Redesigning a nanobody against a Rieske protein

The surface this nanobody covers is made of short strands, loops and a little helix, with acidic side chains scattered among hydrophobic ones. It belongs to a Rieske (2Fe-2S) protein from Pseudomonadota. The structures and binding outcomes described here are computer predictions, not measurements.

The target sequence: MNNEWIKVASLAEVPEDDVIGVMAQDRELALYNLDGEIFATDNICTHGHARLSDGFVEDGEIECPLHQGKFCIKSGKAMCEPLTEDIRTYPTKVEGNEILILIG

The starting nanobody: QVKLEESGGGLVQAGGSLRLSCAASGRTFDIPAMGWFRQTPGKERELVAAIMWDDGYTHYADSVKGRFTISRDNAKSTVYLQMNSLKPEDTAVYYCAAKLYGGEGSYWGPGTQVTVSS

Co-folded model of the target and the binder:
Amino acid sequence: MNNEWIKVASLAEVPEDDVIGVMAQDRELALYNLDGEIFATDNICTHGHARLSDGFVEDGEIECPLHQGKFCIKSGKAMCEPLTEDIRTYPTKVEGNEILILIG
Amino acid sequence: QVKLEESGGGLVQAGGSLRLSCAASGRTFDIPAMGWFRQTPGKERELVAAIMWDDGYTHYADSVKGRFTISRDNAKSTVYLQMNSLKPEDTAVYYCAAKLYGGEGSYWGPGTQVTVSS
Repeated sequence: MNNEWIKVASLAEVPEDDVIGVMAQDRELALYNLDGEIFATDNICTHGHARLSDGFVEDGEIECPLHQGKFCIKSGKAMCEPLTEDIRTYPTKVEGNEILILIG
Repeated sequence: QVKLEESGGGLVQAGGSLRLSCAASGRTFDIPAMGWFRQTPGKERELVAAIMWDDGYTHYADSVKGRFTISRDNAKSTVYLQMNSLKPEDTAVYYCAAKLYGGEGSYWGPGTQVTVSS
């Protein structure tokens, strides 16, 4: 696929220290606001069908609902069992008040 | 929309106990998770405890494990935080939070002050 920056949300839609779910093309993604900096991962937990946007953000980590695991938001790294697979991350940028992610 | 109301905060001496309650109203059938956070002046809000609505799985911050217990009453759409063996370090504003289905971020209550005197 071609690398392409896609607008997915406005900055105001992602509260600080929180997560929302968005759609970009065919992908369900989670957007995180960590102290004003935006990060993005796949929204579906690698262990099961749970959405990360249904979980709580704490200390740069996102808890996967239903599976008792956490990912590092910045790196996508699985932080503890039962998770064994990292989650995909996406580069982000903010232009004006708009959040863009790089898909490709 | 969901509305959250906390109660049960107050002043207590170290070693004491308090029980916080958070009642959810509105669109309560869409709540996959609820939790308690706390914040002291000059620090970021931190997760204290969370409970998953479907299976009742609970999570606790290391600093409160063994002292705090989160529980729920699904019929009342209410979550509780039993806080035992309180320490001055537990002094904070405690906020109830809920996630809603659809990925809209978190909803927060107005907060309740807990003050633990030494």

Numbering runs sequentially along each chain, without an antibody scheme, and the CDRs are the nanobody's three binding loops. Substitutions are always in the nanobody, and the residues they contact are the target's. Each variant is built on the best design so far and compared with it, and its substitutions are kept only if it comes out ahead.

What happens with Tyr57 to Leu in CDR2 and Lys99 to Asn in CDR3? The variant comes out behind in the prediction, with no reliable placement on the target. Tyr57 rests against target Gln68. Lys99 forms a salt bridge with Asp18, hydrogen bonds to the backbone of Ser53 and Gly55, and lies along Asp54, Gly55 and Phe56. Short, neutral asparagine probably cannot do all that, though either substitution could contribute.

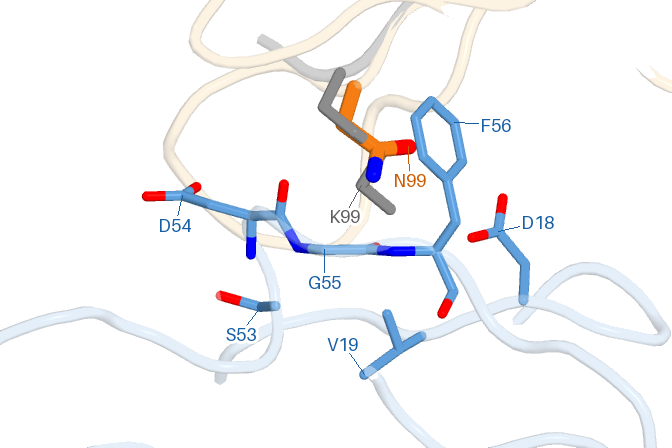
Lys99 to Asn, overlaid on the earlier pose near target Asp18 and Phe56, with the old side chain gray, the new one orange and target residues blue. In every panel, a dashed line is a polar contact in that particular model; the discussion ignores those that don't recur across predictions.

How about Asp55 to Ser in CDR2 with Gly105 to Val in CDR3? The calculation disfavors the pair and finds no convincing pose. The nanobody's Asp55 only grazes target Leu66, and Gly105 skims Asp18, Val19 and Ile20. Such light contacts do not explain the loss.

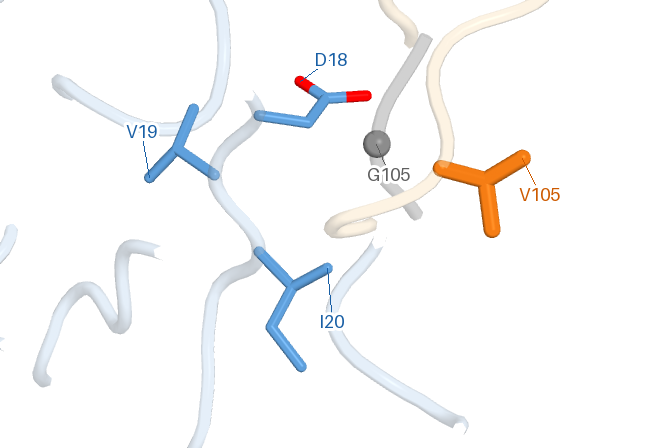
Gly105 to Val, overlaid on the earlier pose beside target Asp18, Val19 and Ile20.

What do Leu100 to Tyr and Gly103 to Thr do in CDR3? This variant is predicted to bind more weakly, and its position is uncertain. Leu100 hardly meets target Asp54, but Gly103 makes a backbone-to-backbone hydrogen bond with Gly21. Glycine allows close approaches and unusual backbone angles, which branched threonine may prevent.

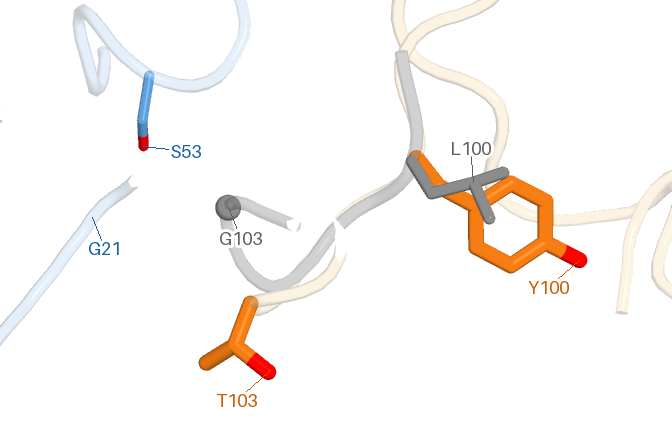
Gly103 to Thr and Leu100 to Tyr, overlaid on the earlier pose near target Gly21 and Ser53.

What of His59 to Gln in CDR2 with Gly105 to Met? The prediction is about level, so neither is kept. His59 touches target Glu63 and hydrogen bonds to Lys70, whereas glutamine bonds to Glu58 and Glu63. Methionine reaches Glu13 and Pro15, and Lys99 swaps its backbone partner Gly55 for Val19. New contacts do not necessarily add up to a gain.

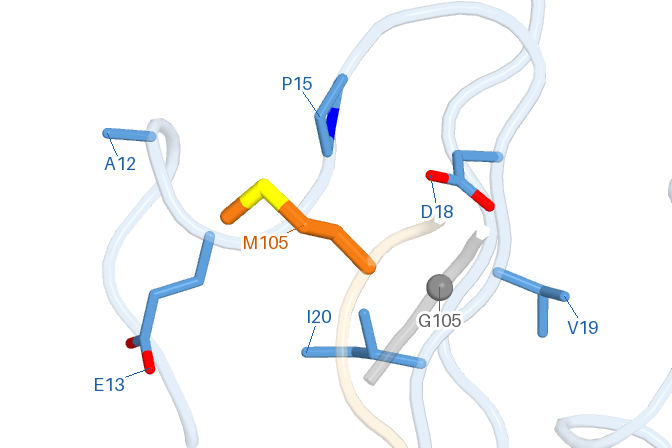
Gly105 to Met beside target Glu13, Pro15 and Ile20.

How does the design respond to Pro32 to Ala in CDR1 and Ser106 to Thr in CDR3? It comes out ahead in the prediction and becomes the best design so far. Alanine touches target Asp54 more lightly than proline did. Threonine keeps both of serine's hydrogen bonds to Asp18, through backbone and side chain, while Lys99 gains one to the backbone of Val19. The loops may settle more comfortably, but neither substitution can take the credit alone.

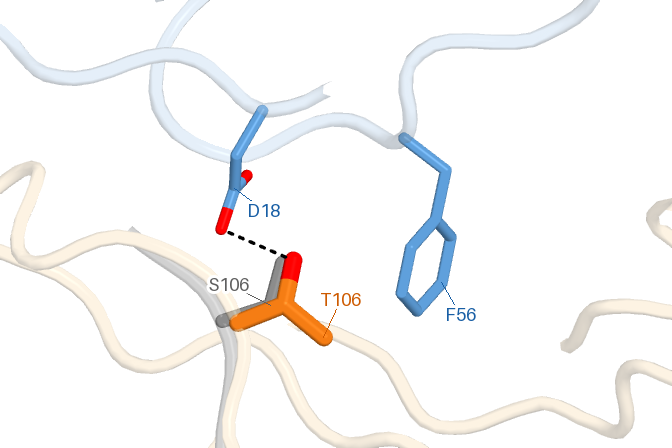
Ser106 to Thr with target Asp18 and Phe56.

What follows from Ala50 to Ser in CDR2 together with Lys99 to Asn? The variant falls far behind in the prediction and has no dependable pose. Ala50 sits against target Phe56, where a hydroxyl may be a poor neighbor for the nonpolar ring. Asparagine again removes the charge that pairs with Asp18, a plausible cause of both setbacks it appears in.

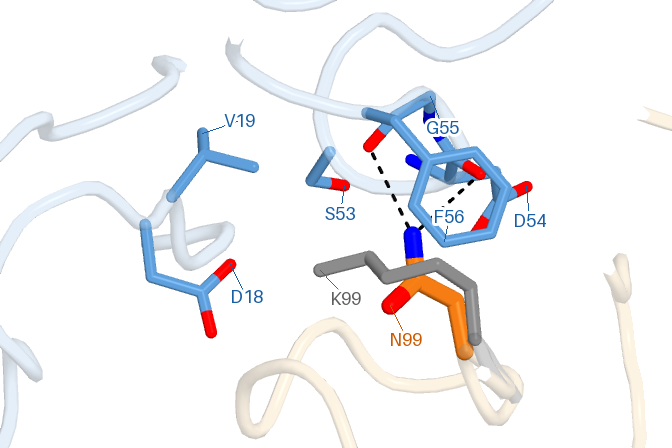
Lys99 to Asn among target Asp18, Val19, Ser53 and Phe56.

What about Met52 to Arg in CDR2, with Thr106 to Ser? The calculation sees little difference, and the best design so far stays. Arginine keeps methionine's contact with target Pro65, hydrogen bonds to its backbone and also touches Leu66. Serine holds Asp18 as threonine does. Either hydroxyl seems to serve at 106, unless the two substitutions offset each other.

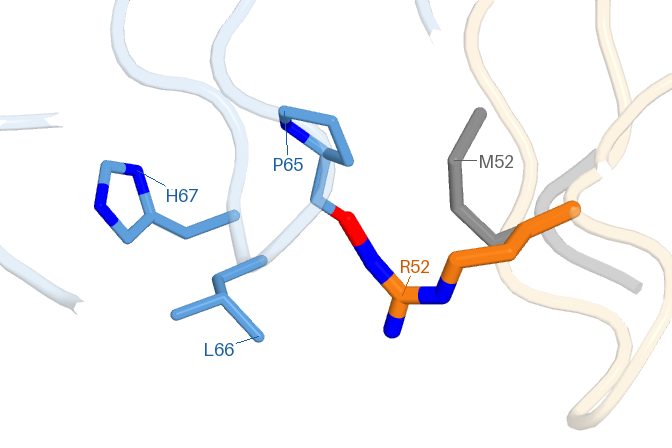
Met52 to Arg beside target Pro65, Leu66 and His67.

Where do Gly35 to Ile in CDR1 and Tyr101 to Lys in CDR3 lead? They are strongly disfavored by the calculation, which cannot place the nanobody with confidence. Gly35 just brushes target Phe56, and Tyr101 brushes Asp54. Lysine might seem suited to an aspartate, but isoleucine may crowd the space that glycine leaves for the phenylalanine ring.

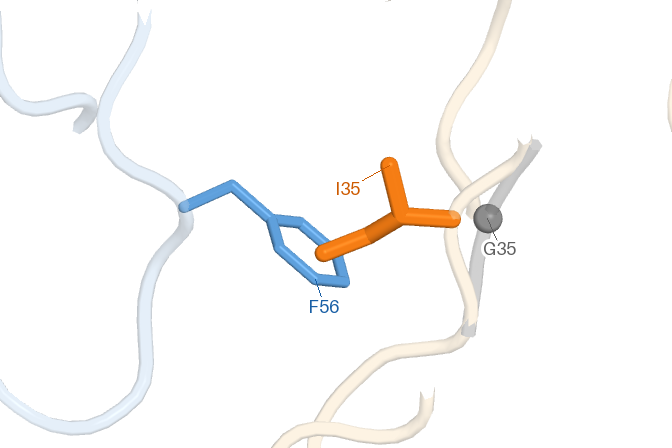
Gly35 to Ile, overlaid on the earlier pose next to target Phe56.

How does Met52 to Arg fare alongside Gly103 to Ser? The variant is predicted to bind more weakly. Arginine touches target Pro65 and Leu66 and hydrogen bonds to both backbones. Serine loses glycine's bond with Gly21, leaving faint contacts there and with Ile20, Ser53 and Asp54. Since Arg52 was tolerated in another pairing, Ser103 is the likelier cause.

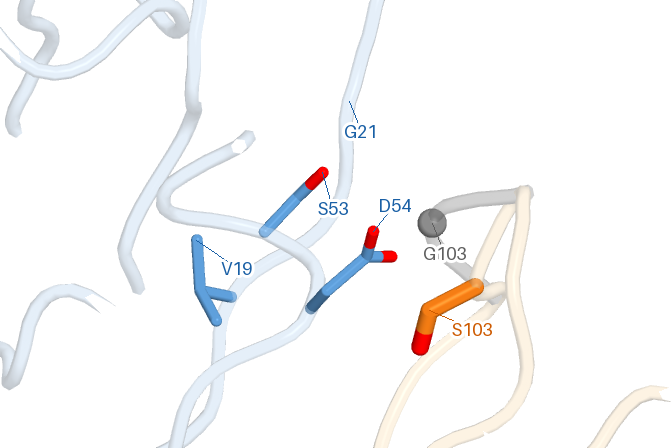
Gly103 to Ser near target Val19, Gly21, Ser53 and Asp54.

What is the effect of Gly35 to Arg and Lys99 to Arg? Predicted binding is much weaker, with no trustworthy pose. Arginine preserves the charge at 99, but its broad tip may not fit where lysine meets target Asp18 and the backbone of Val19 and Ser53. Bulk at 35, beside Phe56, could equally be responsible.

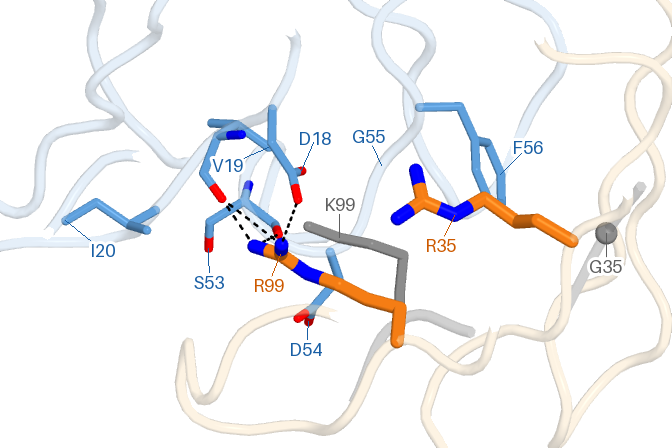
Lys99 to Arg and Gly35 to Arg around target Asp18, Ser53 and Phe56.

What comes of His59 to Gln with Thr106 to Leu? The pair lands far behind in the prediction, without a settled pose. His59 by now hydrogen bonds to target Glu58 and touches Glu63, and glutamine was accommodated there earlier. Suspicion therefore falls on leucine, which is larger than threonine and has no hydroxyl to offer Asp18.

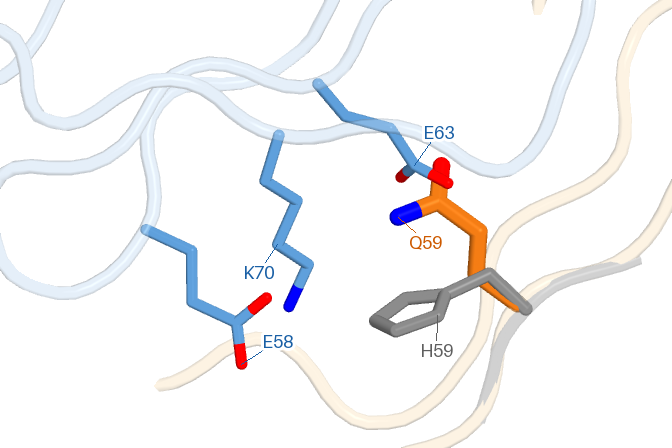
His59 to Gln, overlaid on the earlier pose near target Glu58, Glu63 and Lys70.

How do Gly103 to Arg and Gly105 to Leu work out? The calculation heavily disfavors them and leaves the binding position unresolved. Both flexible glycines are gone, one bonded to target Gly21 and one skimming Asp18 through Ile20. Position 105 has accepted methionine, while every replacement at 103 has accompanied a loss, so arginine seems the greater problem.

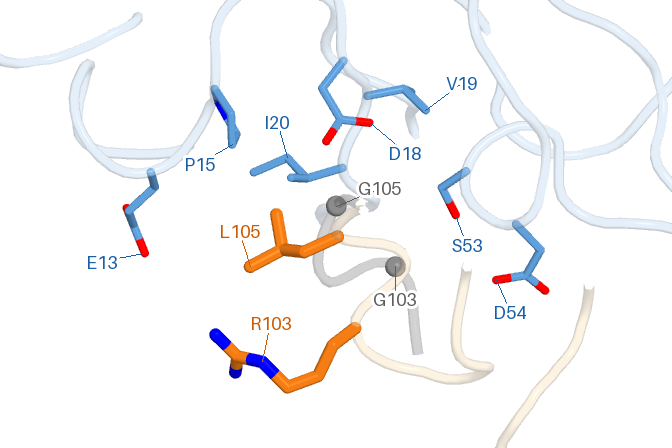
Gly103 to Arg and Gly105 to Leu, overlaid on the earlier pose near target Pro15, Ile20 and Asp54.

What if Gly35 to Tyr is combined with Ala50 to Tyr? The variant is predicted to bind far more weakly, and no clear pose emerges. Both original residues are tiny and border target Phe56. Aromatic rings can stack well, but these two probably fill the space the target's own ring needs.

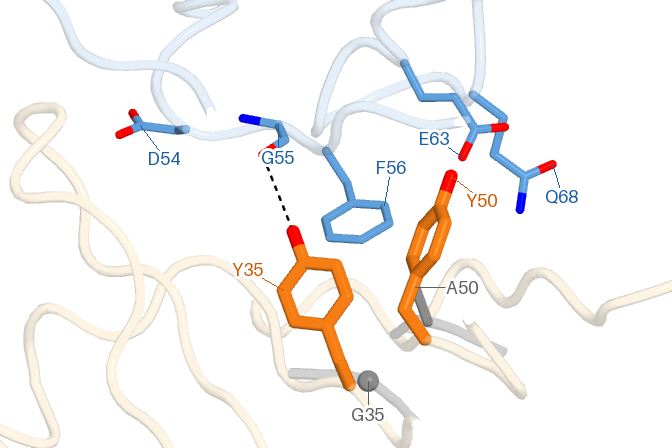
Ala50 to Tyr and Gly35 to Tyr around target Phe56, Glu63 and Gln68.

How about Ala97 to Ser and Leu100 to Asp, both in CDR3? The prediction puts them well behind, with an unreliable pose. Serine brings a polar group to alanine's nonpolar contact with target Phe56. Aspartate puts a negative charge where leucine grazed Asp54, so repulsion could also play a part.

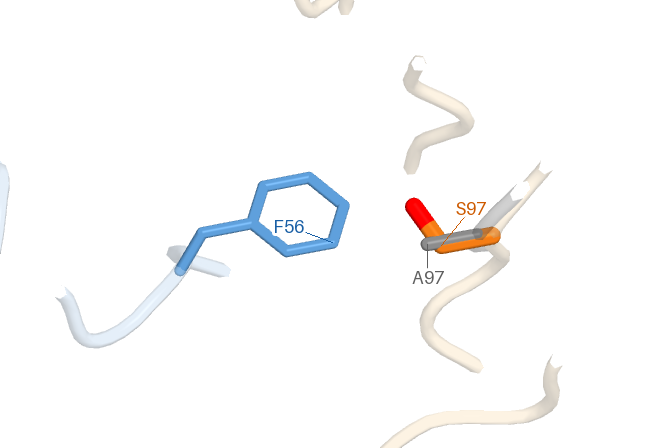
Ala97 to Ser beside target Phe56.

What happens with Leu100 to Arg and Thr106 to Met? This pair is sharply disfavored by the calculation and cannot be placed reliably. Arginine could in principle complement target Asp54, but methionine removes the hydroxyl that bonds to Asp18. That echoes leucine at 106, although the arginine cannot be cleared of blame.

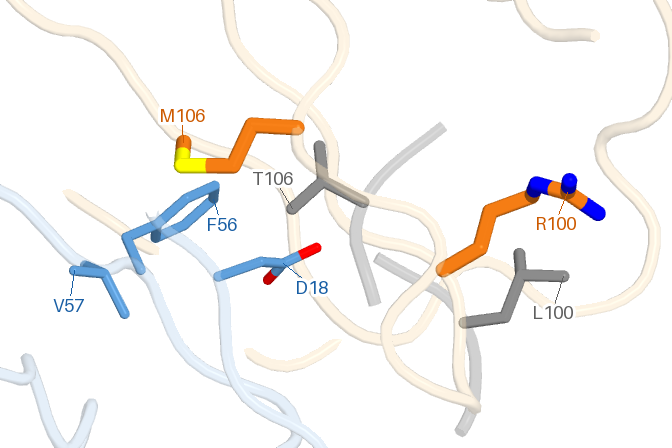
Thr106 to Met and Leu100 to Arg with target Asp18, Phe56 and Val57.

What do Ala97 to Lys and Gly105 to Arg bring? Much weaker binding is predicted, and the pose is doubtful. Positive charges might seem apt for an acidic surface, but Ala97 faces target Phe56, and Gly105 lies by Val19 and Ile20 as well as Asp18. Long, charged side chains probably suit these greasy neighbors poorly.

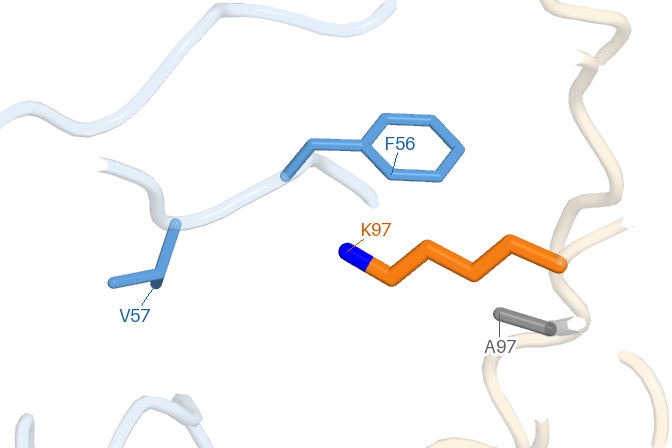
Ala97 to Lys next to target Phe56 and Val57.

What about Ala98 to Ser and Gly105 to Pro in CDR3? The variant comes out far ahead in the prediction and is now the best design so far. Serine, like alanine, only grazes target Phe56. Proline turns glycine's glancing contacts into firm ones with Pro15 and Ile20. Its compact ring suits that hydrophobic patch and may stiffen the loop, making it the likelier contributor, though no variant separates the two.

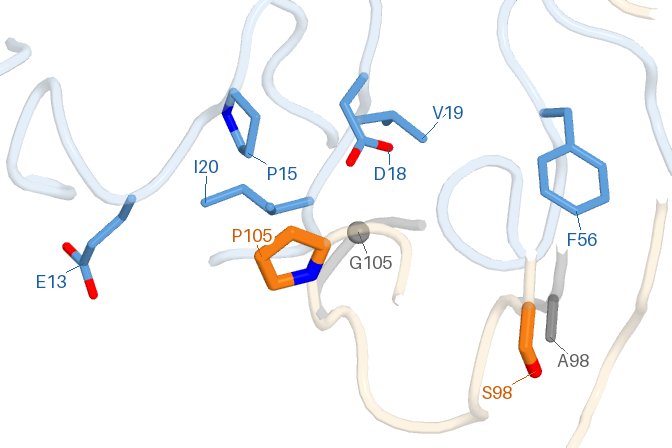
Gly105 to Pro and Ala98 to Ser with target Pro15, Ile20 and Phe56.

How does the design take Lys99 to Gln and Tyr101 to Gly? It is predicted to bind much more weakly, with no credible pose. Glutamine can hydrogen bond but cannot replace lysine's salt bridge with target Asp18. Glycine removes a ring that now rests against Asp54 and may loosen the loop. Both losses could matter.

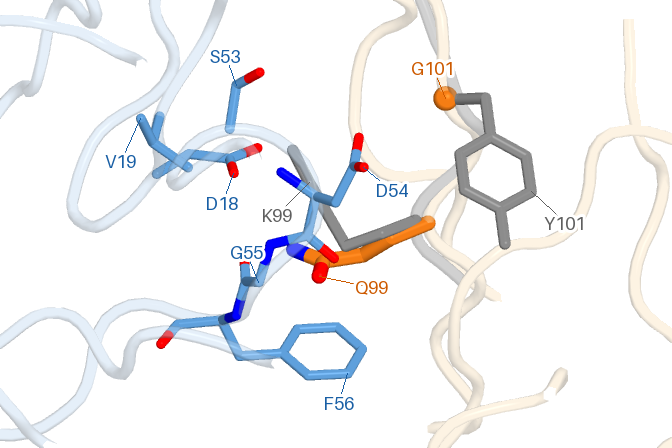
Lys99 to Gln and Tyr101 to Gly, overlaid on the earlier pose near target Asp18, Asp54 and Phe56.

What results from Ser98 to Phe and Pro105 to Tyr? The calculation strongly disfavors the variant and offers no firm placement. Phenylalanine adds bulk where serine scarcely touched target Phe56. Tyrosine gives up proline's fit against Pro15 and Ile20, along with its backbone constraint. Either ring might distort CDR3.

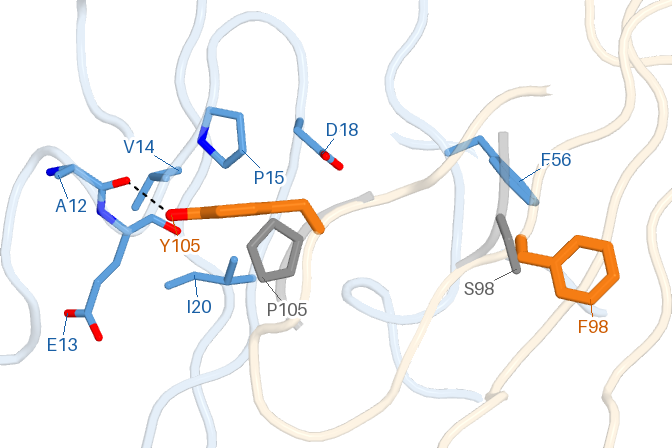
Pro105 to Tyr and Ser98 to Phe near target Pro15, Ile20 and Phe56.

The best design overall carries Pro32 to Ala, Ala98 to Ser, Gly105 to Pro and Ser106 to Thr. It comes out far ahead of the starting nanobody in the prediction, although confidence in its modelled interface is only moderate.

Its sequence: QVKLEESGGGLVQAGGSLRLSCAASGRTFDIAAMGWFRQTPGKERELVAAIMWDDGYTHYADSVKGRFTISRDNAKSTVYLQMNSLKPEDTAVYYCASKLYGGEPTYWGPGTQVTVSS

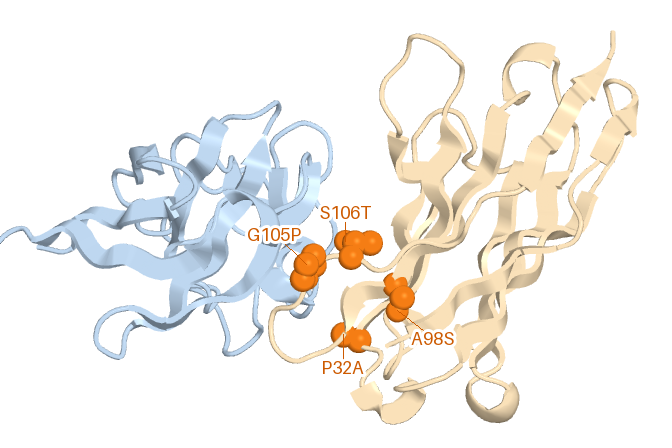
The whole final complex, with the target pale blue, the nanobody pale orange and side chains that differ from the start as orange spheres.

So what does this target want from a binder? Since substitutions came in pairs, the lessons for single positions are inferences. The predictions favor a CDR3 that holds target Asp18 with both a lysine at 99 and a small hydroxyl side chain at 106. They favor glycine at 103 for its backbone bond to Gly21, and proline at 105 against Pro15 and Ile20. Around target Phe56, they favor the nanobody's Phe37 with small, nonpolar neighbors: Gly35, Ala50 and Ala97.

CDR2 looks more forgiving, accepting methionine or arginine at 52 beside target Pro65, and histidine or glutamine at 59 near Glu58. The nanobody's framework Glu44 remains close to the like charges of target Asp17 and Asp35, a possible weakness that no variant tests. The predictions argue against replacing Lys99 or Gly103, losing the hydroxyl at 106, and putting bulky or polar side chains at 35, 50 or 97, where the target's phenylalanine appears to need the room.